User: How can a small protein grip a surface where exposed hydrophobic side chains lie among charged ones, many of them arginines? It has to cover the greasy parts without leaving charges stranded. The target is a PemK/MazF family toxin from a type II toxin-antitoxin system of Frankia sp. CiP3, and the binder is an 84-residue minibinder.

Target: MTPGEVLLVDLEPVTGNEQGGLRPAVVISNTGYDQLVAGRLLVVCPITSRDRELAHHVPVTRAPTHRLNRPSWVMCEQPRTISSRRVNRSLGTLTPADVDRVATVVHRLLHRG

Starting binder: SKKAIRTIRKLAINLIVALVDGDKKNAKKAYKKLLSFLKKNGFSSKIIKLLKKFFKKSMKQLGGWDDDQDDFYKKLMKLAKKEQ

The predicted pose of the binder on its target:
């Protein structure tokens, strides 16, 4: 898994009786991270189709490289480590510009945090 | 049973994936499999109505993902667990 890859994932808390939400998320963890964890873990940000007018929600640019064909936003305030077993399908890859923008917002939130 | 819940989850994800892909043929196939499984395993008319309503609406707007698919998935799984 590489940064910018959009995956359909189950993002709710793990196991037992709790049901998780099923939504797209963008990979923000890099190849070094992927190698370190032998592909077992990813760090992702969930994607919403609801415009909440928040500065830390990065709009997704439509492109032929991914299947987010409806207005979408990356929720950069919610980075989450997930098991790769939660991945159900690749929906393609965000543009490099959007990946850079997501990374920048996530770093600002964690740096100032 | 936990096995029935895992099966419903898999069938629902297959349906949602087909809808996101805009694949009408596979969406119908996935819908029929989920519907048949729910009926065969004695799930209520409430959960069956939820599925039928979601599918009817989704077939009007094939392709792409939105939060309605997440909302459906959450409601379906909550009801299925409650009815077990």
């Amino acid at each position: 898994m590489t940064p910018g890859e959009v995956l359909l994932v189950d993002l709710e808390p793990v196991t037992g009786n709790e049901q998780g939400g099923l939504r797209p998320a963008v990979v923000i963890s890099n190849t070094g991270y992927d190698q370190l964890v032998a592909g077992r873990l990813l760090v992702v940000c969930p994607i919403t189709s609801r415009d909440r007018e928040l500065a830390h929600h990065v709009p997704v640019t439509r492109a032929p490289t991914h299947r987010l064909n409806r207005p979408s936003w990356v929720m950069c305030e919610q980075p989450r480590t997930i098991s790769s077993r939660r991945v159900n399908r690749s929906l393609g890859t965000l543009t490099p510009a959007d990946v850079d923008r997501v990374a920048t917002v996530v770093h600002r939130l964690l740096h100032r945090g | 049973s936990k096995k029935a819940i895992r099966t419903i989850r898999k069938l629902a994800i297959n349906l949602i994936v087909a809808l996101v892909d805009g694949d009408k043929k596979n969406a119908k196939k996935a819908y029929k499999k989920l519907l048949s499984f729910l009926k065969k395993n004695g799930f209520s008319s409430k959960i069956i109505k939820l599925l039928k309503k979601f599918f009817k609406k989704s077939m009007k707007q094939l392709g792409g993902w939105d939060d309605d698919q997440d909302d459906f998935y959450k409601k379906l799984m909550k009801l299925a667990k409650k009815e077990q």

Advisor: The site spans strands and loops, and the binder meets it with helix 1, helix 4 and the loop before helix 4. Every structure and binding effect here is a computed prediction, not a measurement. Each mutant is built on the current lead and compared with it, beginning with the starting binder.

User: What does V17I/D66K/K75R/K78N do?

Advisor: Binder V17 packs on target R89, and D66 forms a salt bridge with target R70; K75 and K78 have no steady contact. The mutant is predicted to impair binding greatly. I17 only grazes the target, while K66 puts a positive charge beside R70. That repulsion is a likely cause.

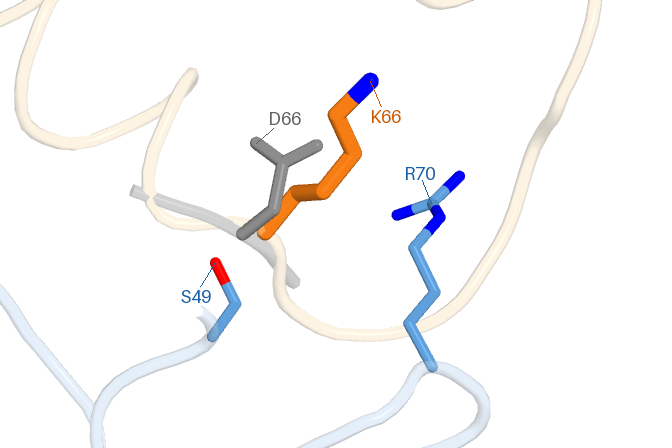
D66K near target S49 and R70, with the old side chain gray, the new one orange and target residues blue. The close-ups each come from a single predicted structure, whose polar contacts are dashed; a bond that most other predictions lack is treated as absent in the text.

User: And D66N/D71E/M77Q/K78V?

Advisor: Binder D66 and D71 pair with target R70 and R50, respectively; M77 and K78 make no lasting contact. These changes are predicted to impair binding. N66 still packs on R70 but is uncharged, and both E71 and binder D67 let go of R50. The lost salt bridges probably matter.

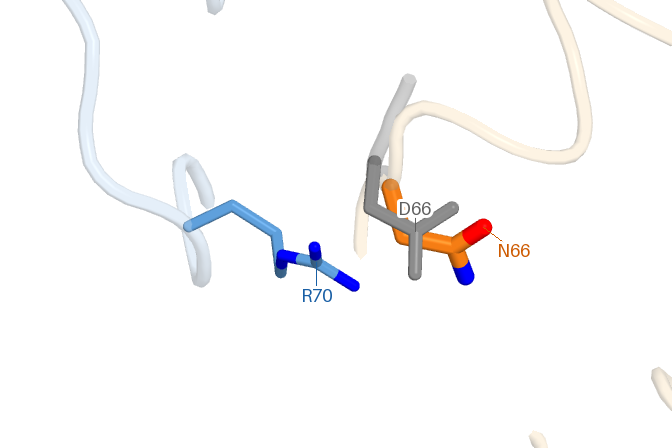
D66N beside target R70, with the old binder laid onto the new pose.

User: How about G63Q/D66A/K74Q?

Advisor: Binder G63 hydrogen-bonds through its backbone to target R70, D66's partner, and K74 rests on target G21. Binding is predicted to be severely impaired. No reliable pose emerges, so contacts cannot explain the result.

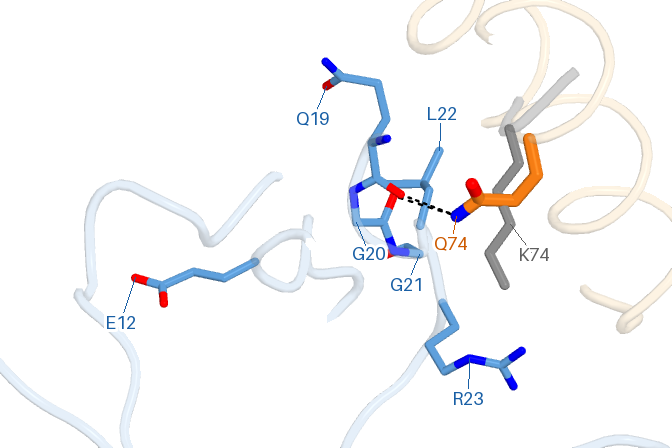
K74Q near target E12, G21, L22 and R23.

User: What happens with W65Q/D67Y?

Advisor: Binder W65 packs on target R23, P24 and T48. D67 forms salt bridges with target R23 and R50 and hydrogen bonds with T48 and S49. The pair is predicted to impair binding. The pose shifts: Q65 bonds to the backbone of target R67 and N69, and Y67 lies against P24, S49 and R70. Those contacts apparently cannot replace the aspartate's polar network and the tryptophan's packing.

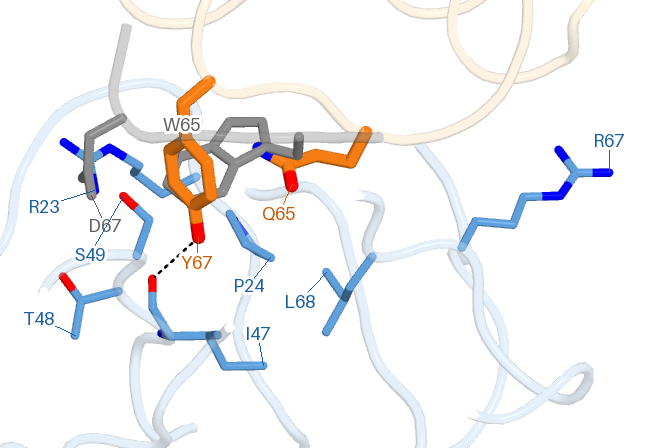
W65Q/D67Y near target R23, P24, T48 and S49.

User: What about D66E/D67R/K74E/K81S?

Advisor: Binder D66 and D67 hold target R70, R23 and R50, K74 sits on target G21, and K81 skims target N17 and Q19. This set is predicted to impair binding sharply. E66 bonds to target N69 instead, R67 sits near target R70, and E74 and S81 make no steady contact. Putting a cation among arginines probably contributes.

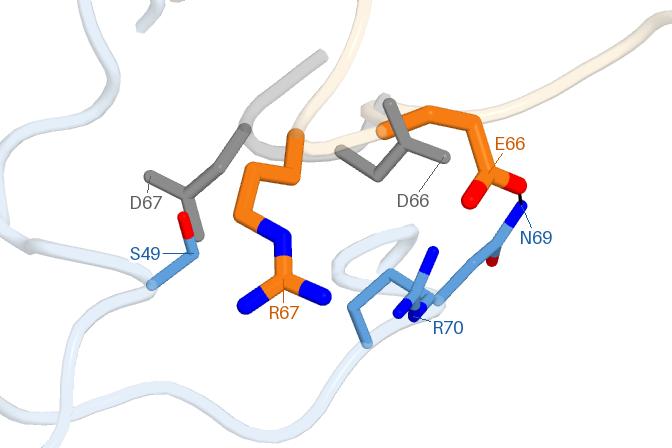
D67R and D66E near target S49, N69 and R70, with the old binder laid onto the new pose.

User: And V17D/D66W/D70W?

Advisor: Binder V17 touches target R89, and D66 pairs with target R70. Binder D70 packs on target G21 and L22, bonds to L22's backbone and pairs with R23. The changes are predicted to impair binding heavily. With no trustworthy pose, crowding by the tryptophans is only a guess.

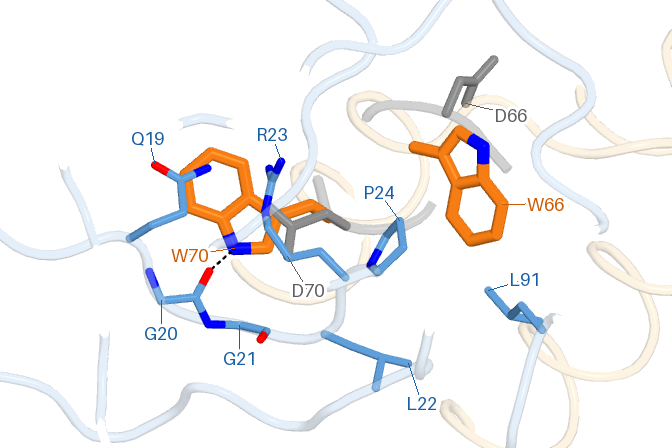
D70W and D66W, with target G21, L22, R23 and P24.

User: What comes of L62F/D66A/D67E?

Advisor: Binder L62 brushes target R70, D66 pairs with it, and D67 binds target R23, T48, S49 and R50. The mutant is predicted to impair binding. E67 keeps all of the aspartate's contacts, but F62 has no steady partner, A66 cannot form a salt bridge, and binder G63 loses its bond to R70. The looser hold on that arginine may be responsible.

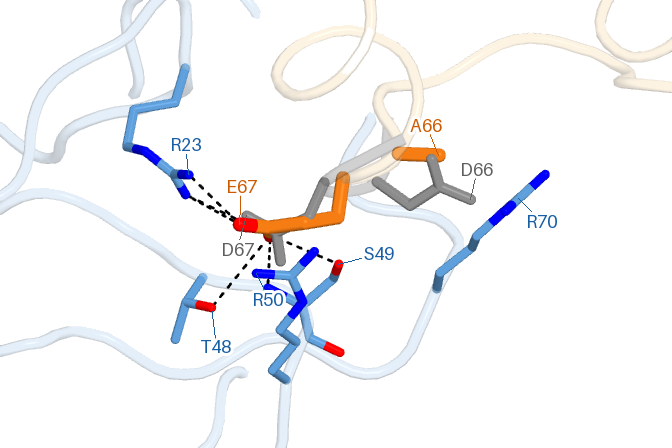
D67E and D66A near target R23, T48, S49, R50 and R70.

User: How does I16K/K75R fare?

Advisor: Binder I16 packs on target L22, while K75 has no regular partner. Together they are predicted to impair binding strongly. K16 still touches L22 and bonds to its backbone, but binder I13 leaves target N88. As R75 makes no steady contact, the likelier cost is a charge placed against a hydrophobic patch.

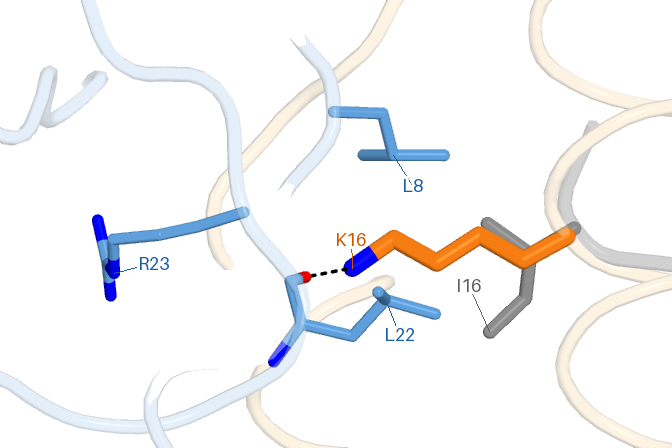
I16K near target L8, L22 and R23.

User: And D70F/K74R/M77P?

Advisor: Binder D70 bonds to target L22 and R23, K74 rests on target G21, and M77 lacks a steady contact. Binding is predicted to be impaired. The pose moves, F70 disengages, and R74 takes over the bond to L22's backbone, close to the like charge of R23. Phenylalanine cannot make the aspartate's polar bonds, and proline may also distort helix 4.

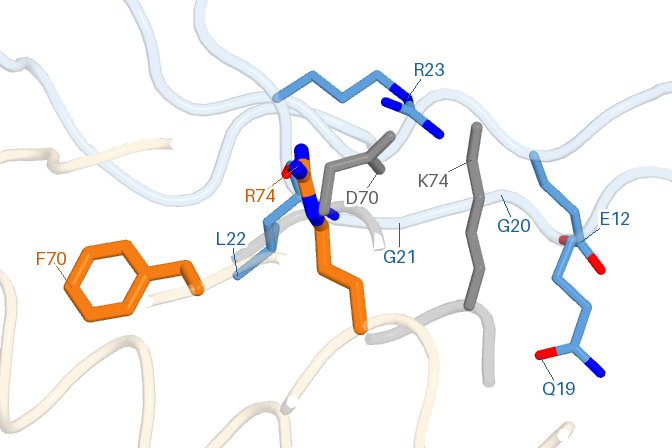
K74R and D70F near target G21, L22 and R23.

User: What does V20I/Q61K/W65F/Y73F do?

Advisor: Binder V20 just reaches target R67 and L91, Q61's backbone bonds to target R70, and W65 covers target R23, P24 and T48. Y73 bonds to target D10 and packs on G21 and L22. This mutant is predicted to improve binding and becomes the current lead. I20 packs on L91, K61 adds packing on R70, F65 stays on R23 and P24, and F73 keeps only L22. Hydrophobic fit may be better, but helix 1 also loses contacts, and no single change can take the credit.

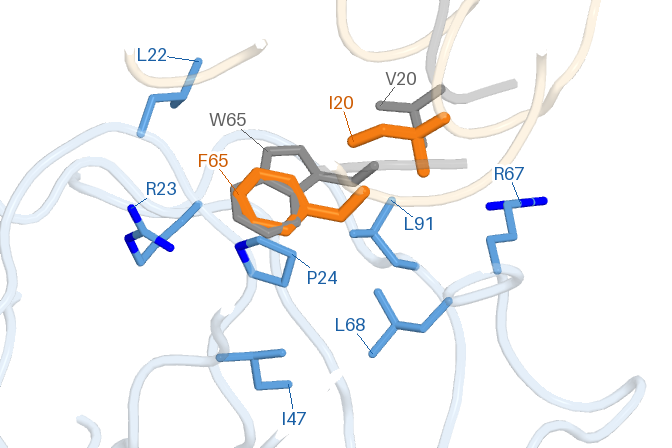
W65F and V20I near target R23, P24, R67 and L91.

User: What about F65L/D70A?

Advisor: Binder F65 lies on target R23 and P24, and D70 bonds to target L22 and R23. The two changes are predicted to impair binding. L65 keeps only P24, A70 hardly reaches the target, and binder D67 and D71 release target R50. Losing both the ring and the polar group plausibly loosens the grip around R23.

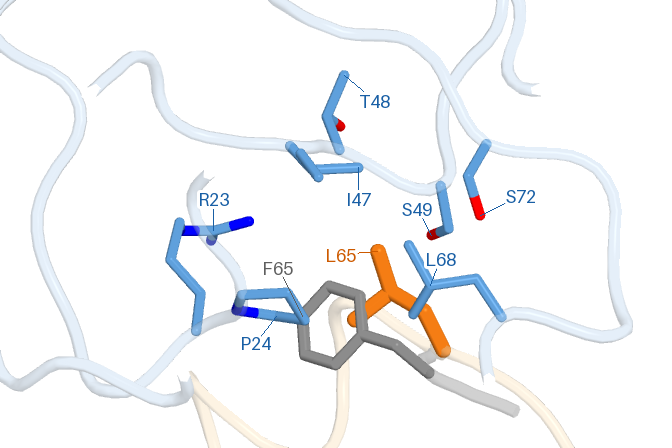
F65L near target R23, P24 and T48.

User: And V17I/D21S/K61M?

Advisor: Binder V17 packs on target R89, D21 forms salt bridges with target R67 and R89, and K61 contacts target R70. The set is predicted to improve binding, so it is carried forward. I17 packs on target L8 as well as R89, S21 gives up both salt bridges, and M61 keeps the contacts with R70. Added packing and one less cation beside R70 may outweigh the loss. V17I also appears in a poor mutant with D66K, so context matters.

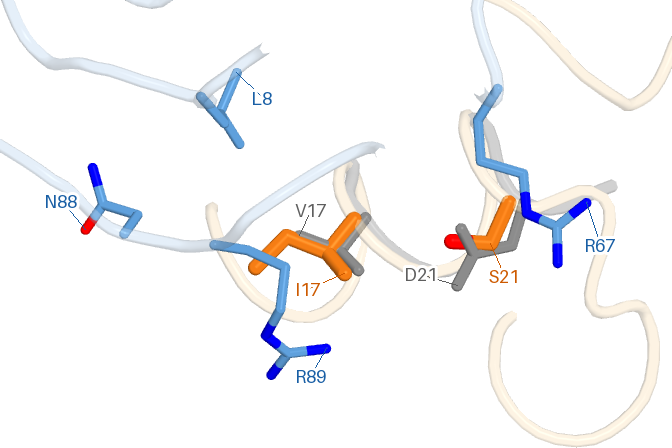
V17I and D21S near target L8, R67 and R89.

User: How about R9K/I20V/D66T/D70S?

Advisor: Binder R9 pairs with target D10, I20 packs on target L91, D66 pairs with target R70, and D70 bonds to target L22 and R23. Binding is predicted to stay about the same, so the current lead stands. K9 and V20 keep their partners, T66 merely packs on R70, and S70 hydrogen-bonds to R23 and L22's backbone. Binder K74 gains a salt bridge with target E12, perhaps offsetting those lost.

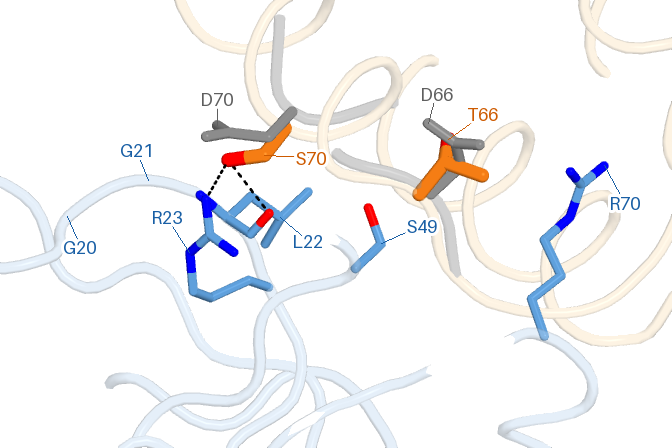
D70S and D66T near target L22, R23 and R70.

User: What happens with S21G/D70S?

Advisor: Binder S21 grazes target R67, and D70 bonds to target L22 and R23. This pair is predicted to improve binding and gives the new current lead. Binder G21 likewise only grazes R67. S70 hydrogen-bonds to both of the aspartate's partners, and binder K74 again pairs with target E12. Removing the nearby acid may free that lysine, this time with D66 intact, although the glycine could also contribute.

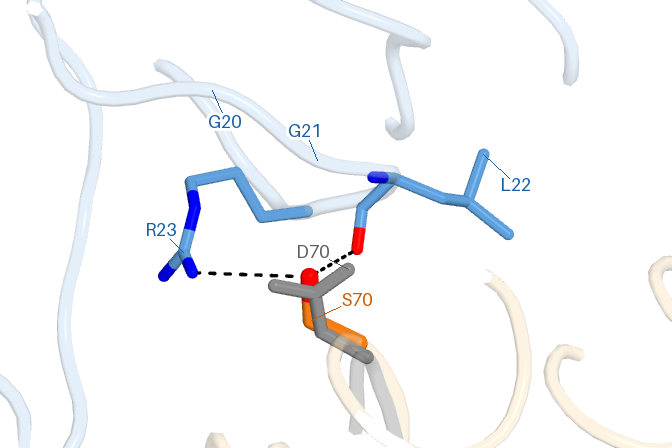
D70S near target G21, L22 and R23.

User: And G64N/K74Y?

Advisor: Binder G64 lightly touches target R67, N69 and R70, and K74 pairs with target E12. The mutant is predicted to impair binding greatly. Y74 bonds to target D10 and L22's backbone and packs on E12 and G21, while N64 skims target S49. However, the salt bridge is gone, binder I20 leaves target L91, and M61 loses its bond to target R70. The loop may depend on glycine's flexibility.

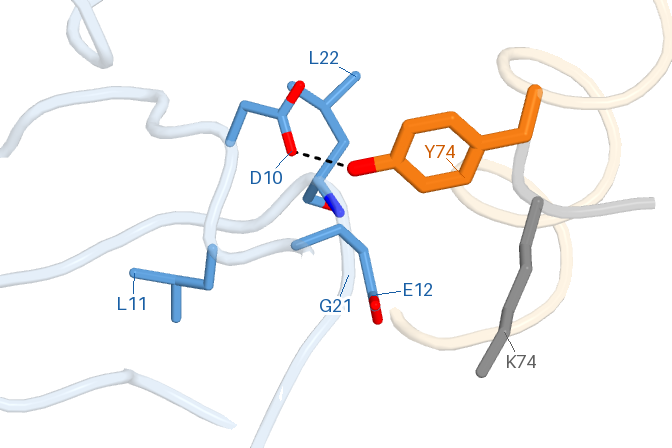
K74Y near target D10, E12, G21 and L22.

User: What about F65T/D66Q/D67Q?

Advisor: In the current lead, F65 packs on target R23, P24 and T48, D66 pairs with target R70, and D67 binds target R23, T48 and S49. Binding is predicted to be badly impaired. The binder shifts, T65 loses contact, Q66 moves to target I47, T48 and S49, and Q67 scarcely meets R23. Without its ring and two acids, the segment probably has little to anchor it.

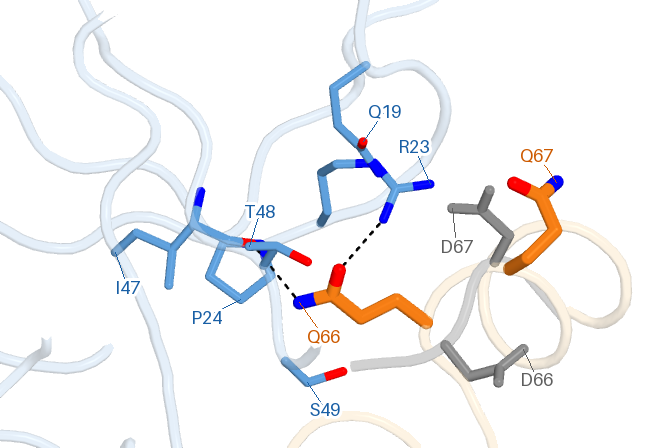
D66Q and D67Q near target R23, I47, T48 and S49, with the old binder laid onto the new pose.

User: How does I16V/F65Q/D67Y fare?

Advisor: Binder I16 touches target L22, while F65 and D67 share target R23 and T48. These changes are predicted to impair binding severely. V16 keeps L22, but the pose shifts, with Q65's backbone bonding to target S49 and R70, and Y67 spreading over target P24, I47, T48, S49 and R70. As before, broad tyrosine packing seems a poor substitute for the ring and acid that hold R23.

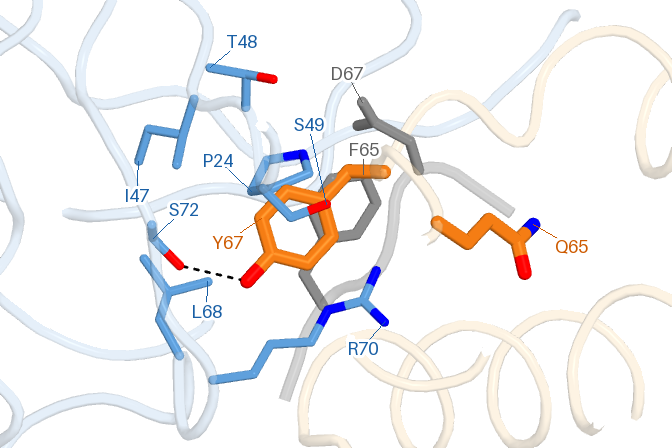
D67Y and F65Q near target P24, I47, T48, S49 and R70.

User: And I13V/D66N/F73M?

Advisor: Binder I13 packs on target N88, D66 pairs with target R70, and F73 packs on target L22. The combination is predicted to impair binding. V13 and M73 keep their partners, but N66 hardly touches R70, and binder D67 loses a bond to target S49's backbone. The missing charge may contribute, though D66T is tolerated in another mutant.

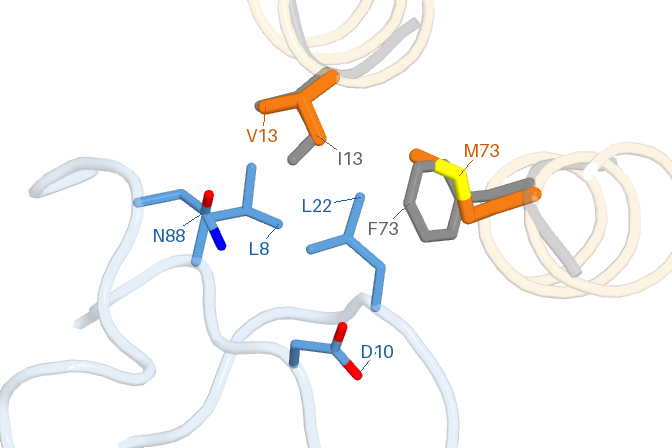
I13V and F73M near target L8, D10, L22 and N88.

User: What does I13L/M61F do?

Advisor: Binder I13 rests on target N88, and M61 packs on target R70 and bonds to it through the backbone. Binding is predicted to be essentially unchanged, and the current lead stays. L13 adds packing on target L22, and F61 keeps both contacts with R70. A backbone bond needs no particular side chain, which may explain the tolerance at 61.

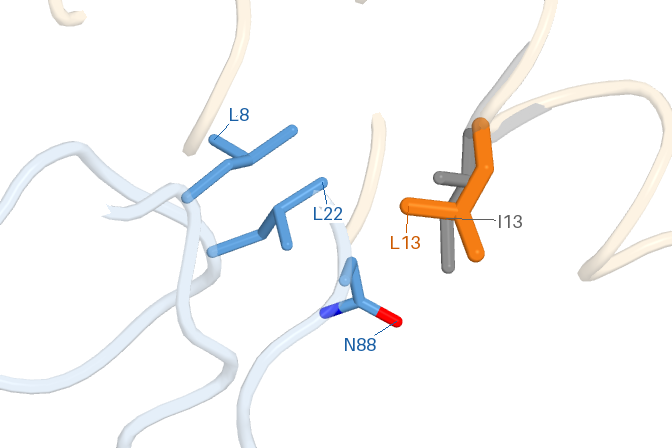
I13L near target L8, L22 and N88.

User: Which design is best overall?

Advisor: The one carrying V17I/V20I/D21G/Q61M/W65F/D70S/Y73F. It is predicted to bind far better than the starting binder, and its modelled interface is confident.

Final binder: SKKAIRTIRKLAINLIIALIGGDKKNAKKAYKKLLSFLKKNGFSSKIIKLLKKFFKKSMKMLGGFDDDQSDFFKKLMKLAKKEQ

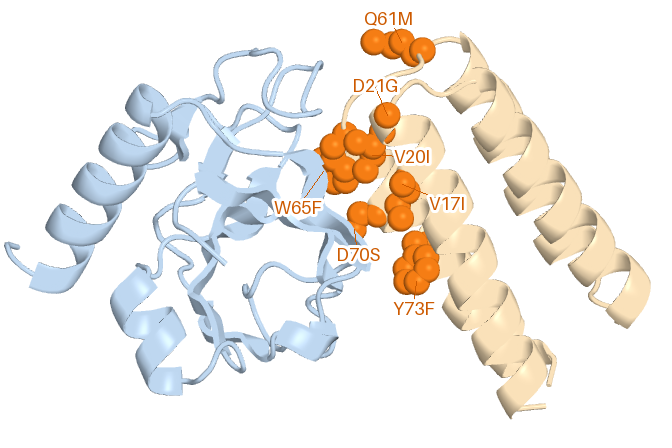
The whole final complex, with the target pale blue, the binder pale orange and side chains that differ from the start as orange spheres.

User: What does this target want from a binder?

Advisor: The predictions favor hydrophobic packing flanked by well-placed polar groups, though changes come in groups and individual roles are inferred. On helix 1, they favor aliphatic residues at 13, 16, 17 and 20, facing target N88, L22, L8, R89 and L91. Binder R9 pairs with target D10, while the acid at binder 21 appears dispensable.

In the loop, they favor an aromatic ring at 65 over target R23 and P24, and aspartate at 66 for target R70, though threonine can be tolerated there. Position 61 bonds through its backbone and accepts methionine or phenylalanine.

On helix 4, they favor an acid at 67 for target R23, T48 and S49, a small hydrogen-bonding residue at 70, phenylalanine at 73 on target L22, and lysine at 74 for target E12.

They argue against positive charges at binder 16, 66 and 67, bulky rings at 67 and 70, and loss of the ring at 65. The loop glycines at 63 and 64 are probably best left in place.